The target is methylglyoxal synthase.

Target sequence: MKKHTLIAIIAHDNKKADMIQFLIKNGIVLQHDKIKLIATGILGRNAEKSGFKVKKMLPCLMGGDAQIASKVAQGKINVVFMFTDPLVTNAHEVDIKMLVRICDVHNVPLATNEATAQLFLNAIVQRL

Starting binder: DDEEEIYEEFFLDFLIRIEEGEDPEEVLEEMAERFYERYKGYEDIEDILLDAAEVAFEFLLDNGYDEEEAKALLIAFHDAFQDIEDENQ

The two are predicted to dock like this:
Amino acid sequence: MKKHTLIAIIAHDNKKADMIQFLIKNGIVLQHDKIKLIATGILGRNAEKSGFKVKKMLPCLMGGDAQIASKVAQGKINVVFMFTDPLVTNAHEVDIKMLVRICDVHNVPLATNEATAQLFLNAIVQRL
Amino acid sequence: DDEEEIYEEFFLDFLIRIEEGEDPEEVLEEMAERFYERYKGYEDIEDILLDAAEVAFEFLLDNGYDEEEAKALLIAFHDAFQDIEDENQ
Repeated sequence: MKKHTLIAIIAHDNKKADMIQFLIKNGIVLQHDKIKLIATGILGRNAEKSGFKVKKMLPCLMGGDAQIASKVAQGKINVVFMFTDPLVTNAHEVDIKMLVRICDVHNVPLATNEATAQLFLNAIVQRL
Repeated sequence: DDEEEIYEEFFLDFLIRIEEGEDPEEVLEEMAERFYERYKGYEDIEDILLDAAEVAFEFLLDNGYDEEEAKALLIAFHDAFQDIEDENQ
């Protein structure tokens, strides 16, 4: 039985387009039947418009980041791509500290930028 | 539109039942079951659920909830729905 890799994607508002570009650039890999995507709701709708199958949580404004953190804590998520803008201080954006802490506690790889996500994805590809 | 009124009616019923003393978690689970029964068979049920959550968020804020309270309720509702969806697949 071959295991699936569940990748969670999250992004600050001004990084959502960057996340979609990253998905498109890596579309062959990310649409592999062993790769599953889960996303906060707005990002997930955007990913679906670009042709990706994705399970959608709530938008971040309504707690989607908390839902993803909970799934990390339950051991359901293998890796998190969380594209953040280090200049954002808006309380309505992704709760970065919570997600970093939960990923660290549960030993789940977390990429906060495209370069790191690309390195992680390259490693995942080698094991497909 | 007509679907927004339906979504608001779900959450109005929630508010009434809570005011009458019912347990919020039990009411949210029953709401998730009713929502699933109403929309099962629609291919876009996940998008319908997100549209409903957006309407509900505004409705709850308009009815005295702060953002953290509204988020907690919507997380509980959405999680209950996904559990029901998983049980029926």

Every structure and binding outcome here is predicted by computation, and none has been measured.

What happens when the starting binder takes Glu46→Ala in helix 3 and Glu67→Leu in helix 4?

Result: Predicted affinity rises, and this variant becomes the reference, the design that the next substitutions are made on and compared with. Glu46 forms a salt bridge with target Lys56, which alanine only grazes. Glu67 hydrogen-bonds to target His92, while leucine has no consistent partner in this model. Lost contacts do not explain a gain, though polar bonds can be worth little once the cost of shedding water is paid.

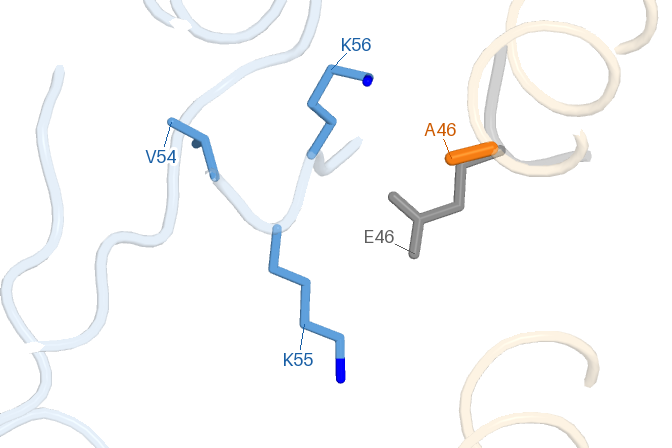
Binder Glu46→Ala beside target Val54, Lys55 and Lys56, with the old side chain gray, the new one orange and target residues blue. Only one of the repeated predictions is pictured each time, with dashes for its possible hydrogen bonds; the text follows the consensus of the predictions, so the two can differ.

How does the binder fare with Ala46→Arg and Phe57→Ile, both in helix 3?

Result: It is predicted to bind far worse. In the reference, Ala46 lies near target Lys56, and Phe57 rests against target Leu61 and Met62. The variant cannot be placed reliably on the target, so charge repulsion from that lysine and poorer hydrophobic packing are only possible causes.

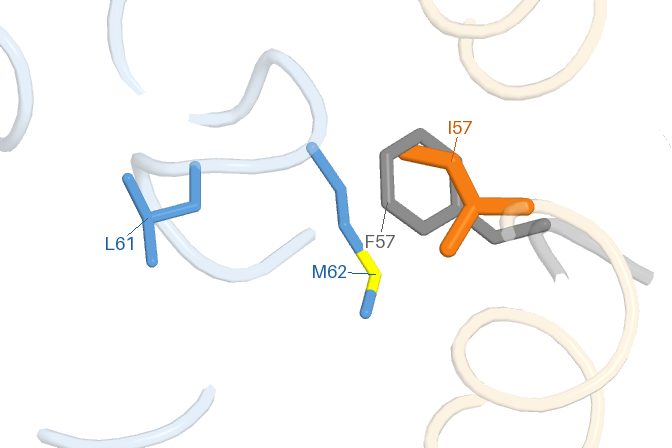
Binder Phe57→Ile with target Leu61 and Met62.

What do Lys71→Thr and His78→Phe do in the binder's helix 4?

Result: Predicted affinity falls sharply. Binder Lys71 lies along target Met62, whereas the shorter threonine hardly reaches it. Phe78 keeps histidine's packing against target Met57 and Leu58 and adds Lys56, but cannot hydrogen-bond to target Gln67. Binder Asp79 lets go of that glutamine too. Either the shorter reach or the lost hydrogen bonding could be responsible.

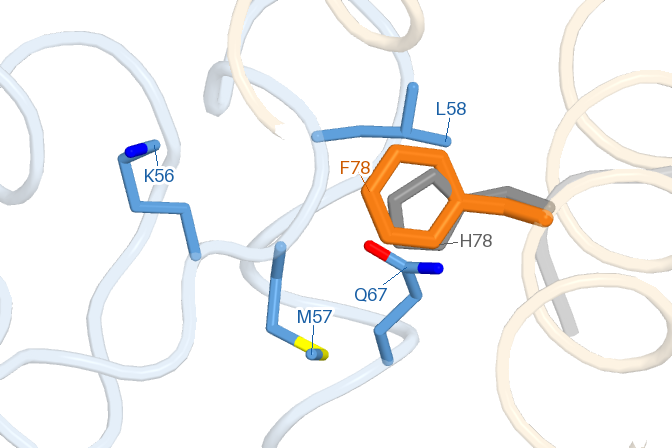
Binder His78→Phe with target Lys56, Met57, Leu58 and Gln67.

What if binder Lys71→Met is paired with Ala53→Leu in helix 3?

Result: The modelled interaction gets much weaker. Leu53 settles against target Leu58, which alanine only brushes, and Met71 meets target Met62 as lysine does. Binder Leu74, however, loses its contact with that target methionine. Added bulk may shift the helices, or the lysine's charge may matter.

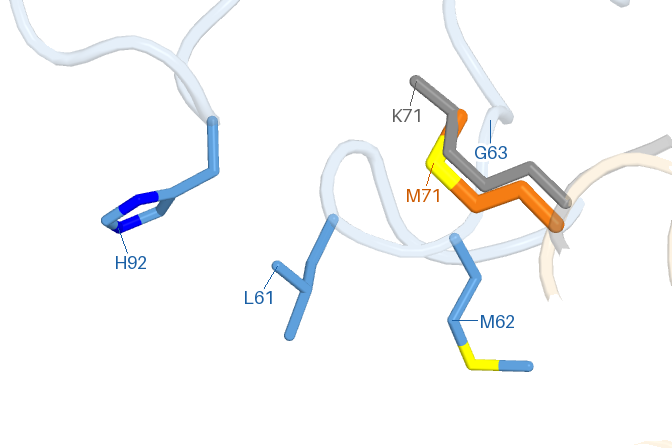
Binder Lys71→Met with target Leu61, Met62, Gly63 and His92.

How do Glu54→Leu and Phe57→Ile, a turn apart in the binder's helix 3, affect the prediction?

Result: Predicted affinity is far lower. In the reference, Glu54 skims target Met62, and Phe57 covers both that residue and target Leu61. The variant yields no trustworthy complex. The earlier variant containing Ile57 also ends this way, which suggests that a β-branched side chain stands in poorly for the ring, although neither tests it alone.

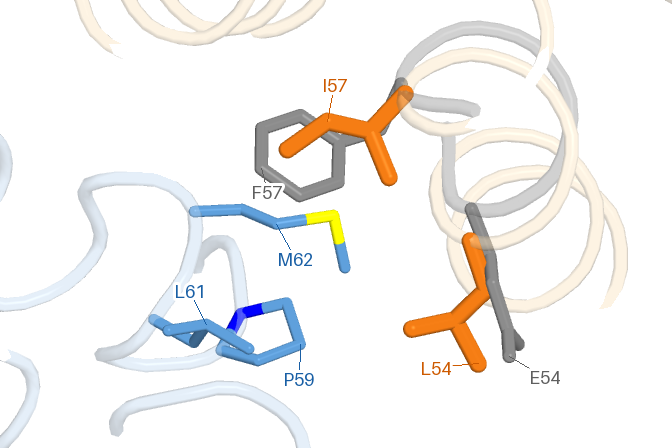
Binder Phe57→Ile and Glu54→Leu with target Pro59, Leu61 and Met62.

What follows from Asp51→Glu and Phe57→Tyr in the same binder helix?

Result: The predicted effect is negative. Tyrosine preserves the ring's packing against target Leu61 and Met62. Glu51, despite keeping the charge, loses aspartate's salt bridge to target Arg45. That arginine also loses a backbone hydrogen bond with binder Asp47 and its packing with binder Leu50, so the disturbance around it is a plausible cause.

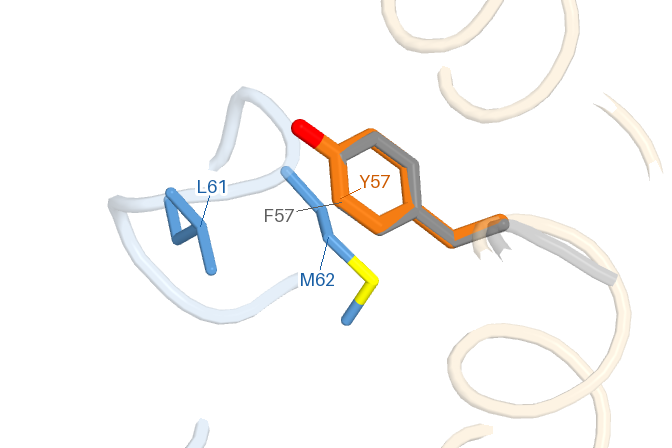
Binder Phe57→Tyr with target Leu61 and Met62.

Where do Glu54→Ala and Phe57→Lys leave the binder?

Result: It is predicted to bind worse. Ala54 is as marginal against target Met62 as the glutamate it replaces. Lys57 still reaches that methionine but gives up target Leu61, and binder Leu74 slips off target Met62. A flexible, charged chain probably covers this hydrophobic patch less well than a flat ring.

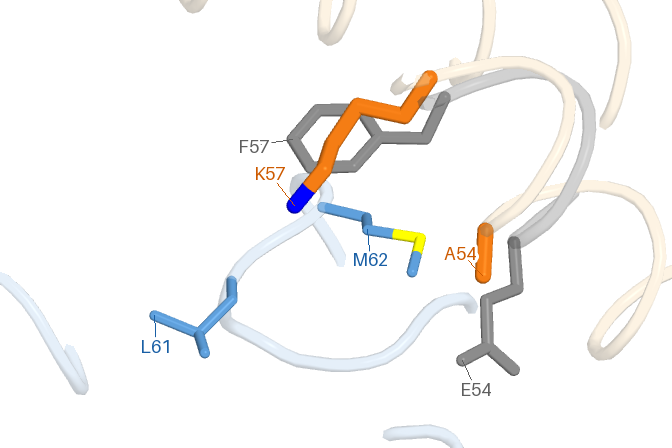
Binder Phe57→Lys and Glu54→Ala with target Leu61 and Met62.

What happens when the binder combines Phe57→Tyr with Lys71→Arg?

Result: Predicted affinity is about the same, so the reference stands. Tyr57 again lies against target Leu61 and Met62. Arg71 retains lysine's contact with target Met62, adding hydrogen bonds to the backbone of target Cys60 and Leu61 and a salt bridge to target Asp65. These bonds bring no net gain, perhaps because the tyrosine offsets them or because they are worth less than they appear.

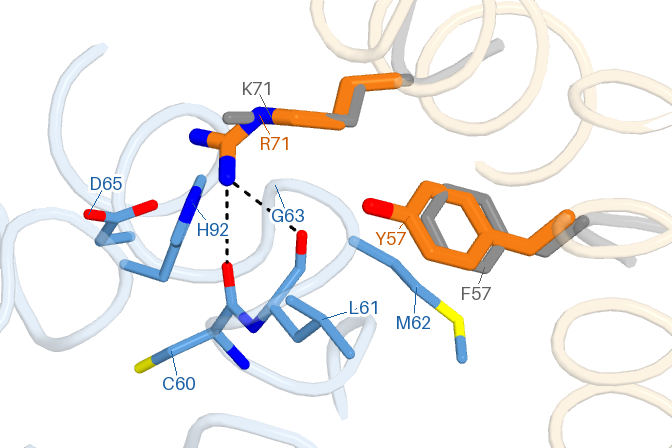
Binder Lys71→Arg and Phe57→Tyr with target Cys60, Leu61, Met62 and Asp65.

How does the binder respond to Ala53→Trp in helix 3 and Asp79→His in helix 4?

Result: Predicted affinity falls steeply. In the reference, Ala53 sits just within reach of target Leu58 and Met62, and Asp79 hydrogen-bonds to target Gln67. The variant's placement is too uncertain for new contacts to be read. Tryptophan may be too large for the gap, or histidine may be a poor partner for the glutamine.

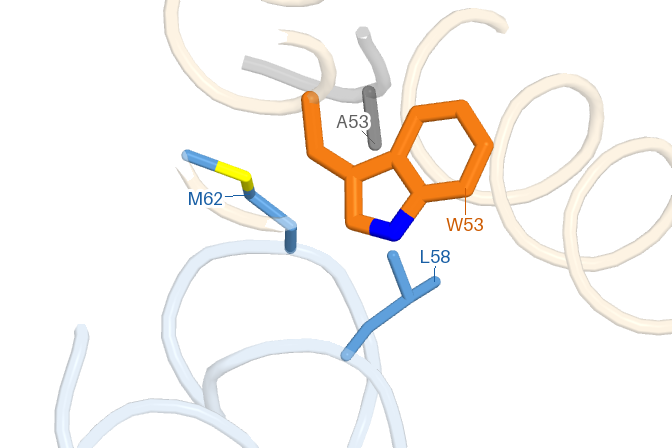
Binder Ala53→Trp with target Leu58 and Met62.

What if Lys71→Arg comes with Phe14→Val, in the binder's helix 1?

Result: The modelled interaction gets stronger, and both substitutions join Ala46 and Leu67 in the new reference. Arg71 again bonds to the target backbone at Cys60 and Leu61 and pairs with target Asp65; its broad guanidinium group can serve several acceptors at once. Binder Glu54 also gains a salt bridge to target Arg45. Neither Phe14 nor Val14 has a lasting target contact. The arginine offers the more visible explanation, but an indirect contribution from valine remains possible.

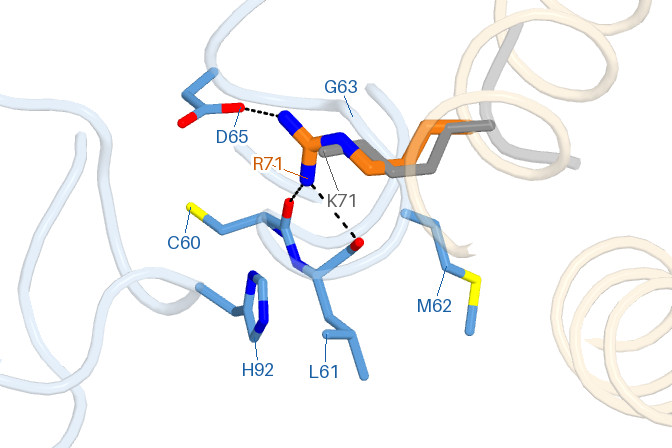
Binder Lys71→Arg with target Cys60, Leu61, Met62 and Asp65.

What do Glu54→Ile and Asp79→Gln do to this reference?

Result: The variant is predicted to bind much worse. Binder Ile54 stays against target Met62 but has no charge to offer target Arg45. Binder Gln79 drops the hydrogen bond to target Gln67 and only grazes target Lys71. Each substitution removes an acidic group along with a polar contact, and either loss could account for the decline.

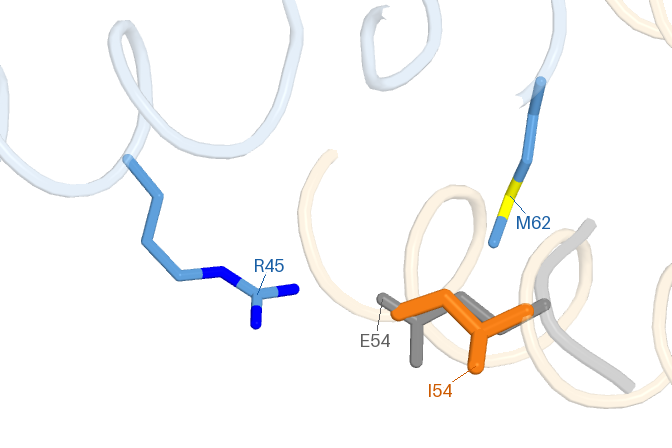
Binder Glu54→Ile with target Arg45 and Met62.

What comes of Glu20→Asn in the binder's helix 1 and Glu29→Gln in its helix 2?

Result: Predicted affinity is essentially unchanged, and the reference is kept. Neither position holds a contact with the target before or after. Elsewhere, binder Arg71 adds packing against target Gly63, and binder Glu54 loses its salt bridge to target Arg45, which suggests that this particular bridge is dispensable.

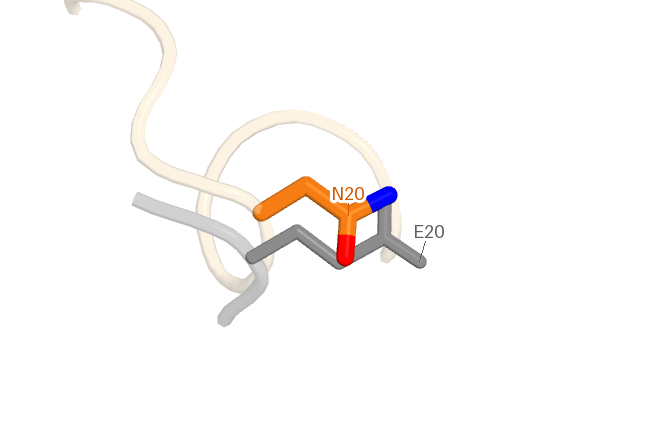
Binder Glu20→Asn, with no target residue near enough to be drawn.

How does the binder do with Phe57→Glu and Leu67→Lys?

Result: The predicted effect is strongly negative. In the current reference, Phe57 covers target Leu61 and Met62, while Leu67 now leans on target His92. With charges at both positions, no dependable binding arrangement emerges. Burying a carboxylate against hydrophobic side chains is costly, making Glu57 a likely cause, though the lysine may contribute.

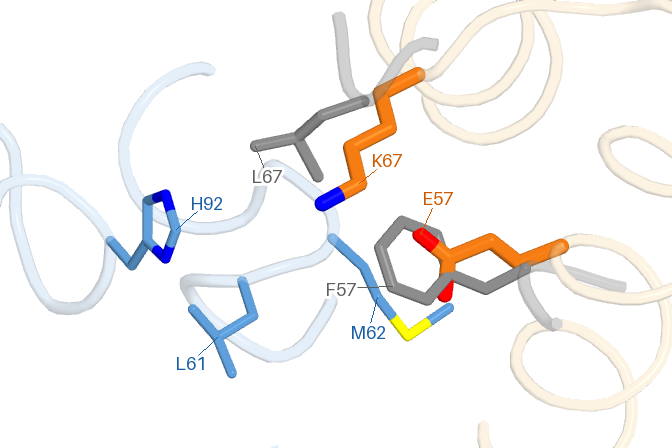
Binder Phe57→Glu and Leu67→Lys with target Leu61, Met62 and His92.

What is the effect of Asp51→Ser in the binder's helix 3 with Ile75→Gly in its helix 4?

Result: Predicted affinity is much lower. Ser51 loses the salt bridge to target Arg45, and binder Asp47 loses its backbone hydrogen bond with that arginine and its bridge to target Lys56. Gly75 trades isoleucine's packing against target Gly63 and Gln67 for a backbone hydrogen bond with the glutamine. A new salt bridge from binder Asp79 to target Lys71 apparently cannot compensate. Glycine also tends to destabilize helices, which may add to the cost.

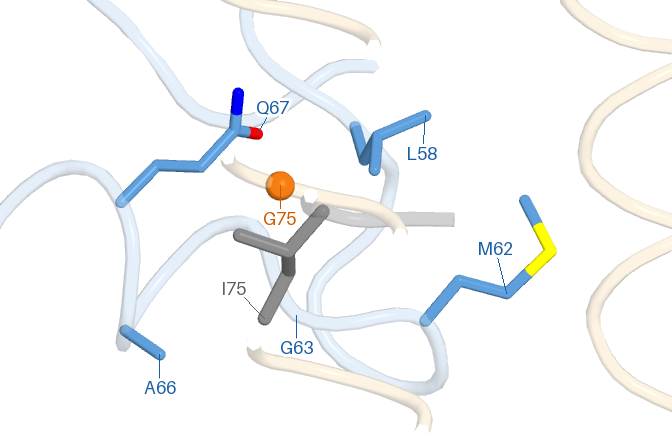
Binder Ile75→Gly with target Leu58, Met62, Gly63, Ala66 and Gln67.

What happens when binder Ala53→Leu is joined by His78→Tyr?

Result: The modelled interaction holds about level, and the reference stays. Leu53 again meets target Leu58. Tyr78 keeps target Met57 and hydrogen-bonds to the backbone of target Lys56, giving up histidine's contacts with target Leu58 and Gln67. Binder Gln82 gains a hydrogen bond to target Lys55, while binder Asp47 and Leu50 part from target Arg45, so gains and losses may cancel. Because Leu53 is tolerated here, suspicion for its earlier steep drop shifts toward the accompanying Lys71→Met.

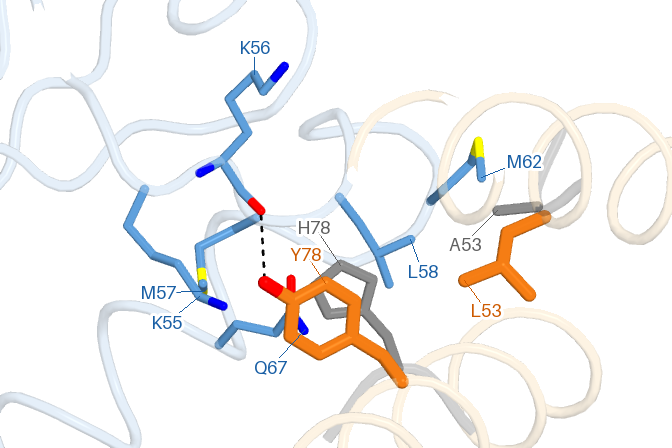
Binder His78→Tyr and Ala53→Leu with target Lys55, Lys56, Met57, Leu58 and Gln67.

Where do Phe57→Tyr and Arg71→His take the binder?

Result: It is predicted to bind far worse. Tyr57 maintains the packing against target Leu61 and Met62. His71 still touches target Met62 and bonds to the backbone of target Leu61, but loses the links to target Cys60 and Asp65. Binder Glu54 also releases target Arg45. Since tyrosine is tolerated earlier alongside Arg71, the shorter, mostly neutral histidine is the likelier cause.

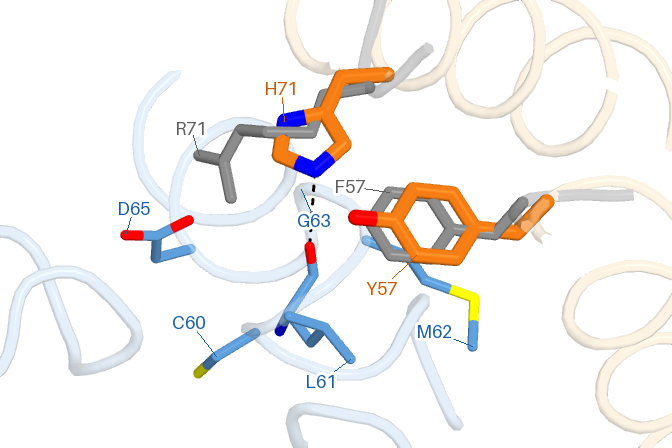
Binder Arg71→His and Phe57→Tyr with target Cys60, Leu61, Met62 and Asp65.

The best design overall carries Phe14→Val, Glu46→Ala, Glu67→Leu and Lys71→Arg. Its predicted affinity is higher than the starting binder's, and its interface is modelled with confidence.

Final binder: DDEEEIYEEFFLDVLIRIEEGEDPEEVLEEMAERFYERYKGYEDIADILLDAAEVAFEFLLDNGYDLEEARALLIAFHDAFQDIEDENQ

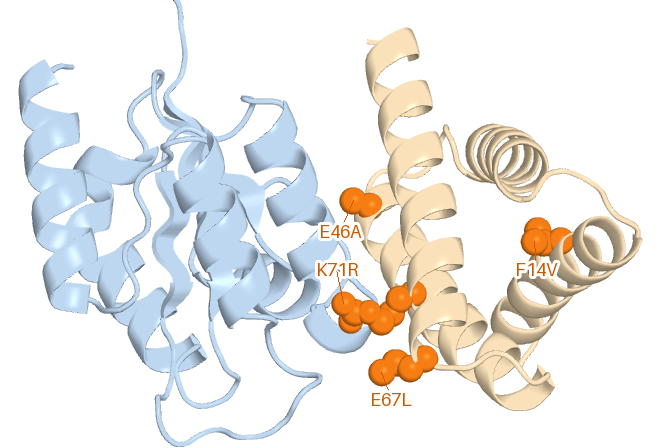
The final complex, with the target pale blue, the binder pale orange and the side chains that differ from the start as orange spheres.

For this target, the predictions favor a binder whose helices 3 and 4 enclose the hydrophobic patch at target Leu61 and Met62. They prefer an aromatic ring at binder position 57, supported by Leu74, and a long, positively charged side chain at 71, where arginine reaches both the target backbone and target Asp65. On helix 3, the favored design surrounds target Arg45 with acidic Asp47, Asp51 and Glu54 and hydrophobic Leu50, and has a small alanine at 46. On helix 4, it sets Leu67 against target His92 and meets target Gln67 with the bulk of Ile75 and hydrogen bonds from His78 and Asp79.

Because the substitutions come in pairs, what to avoid at any one position is an inference. The predictions disfavor binders with a β-branched or charged residue at 57, a short or neutral one at 71, tryptophan at 53 or glycine at 75, as well as those that replace Asp51, Glu54 or Asp79.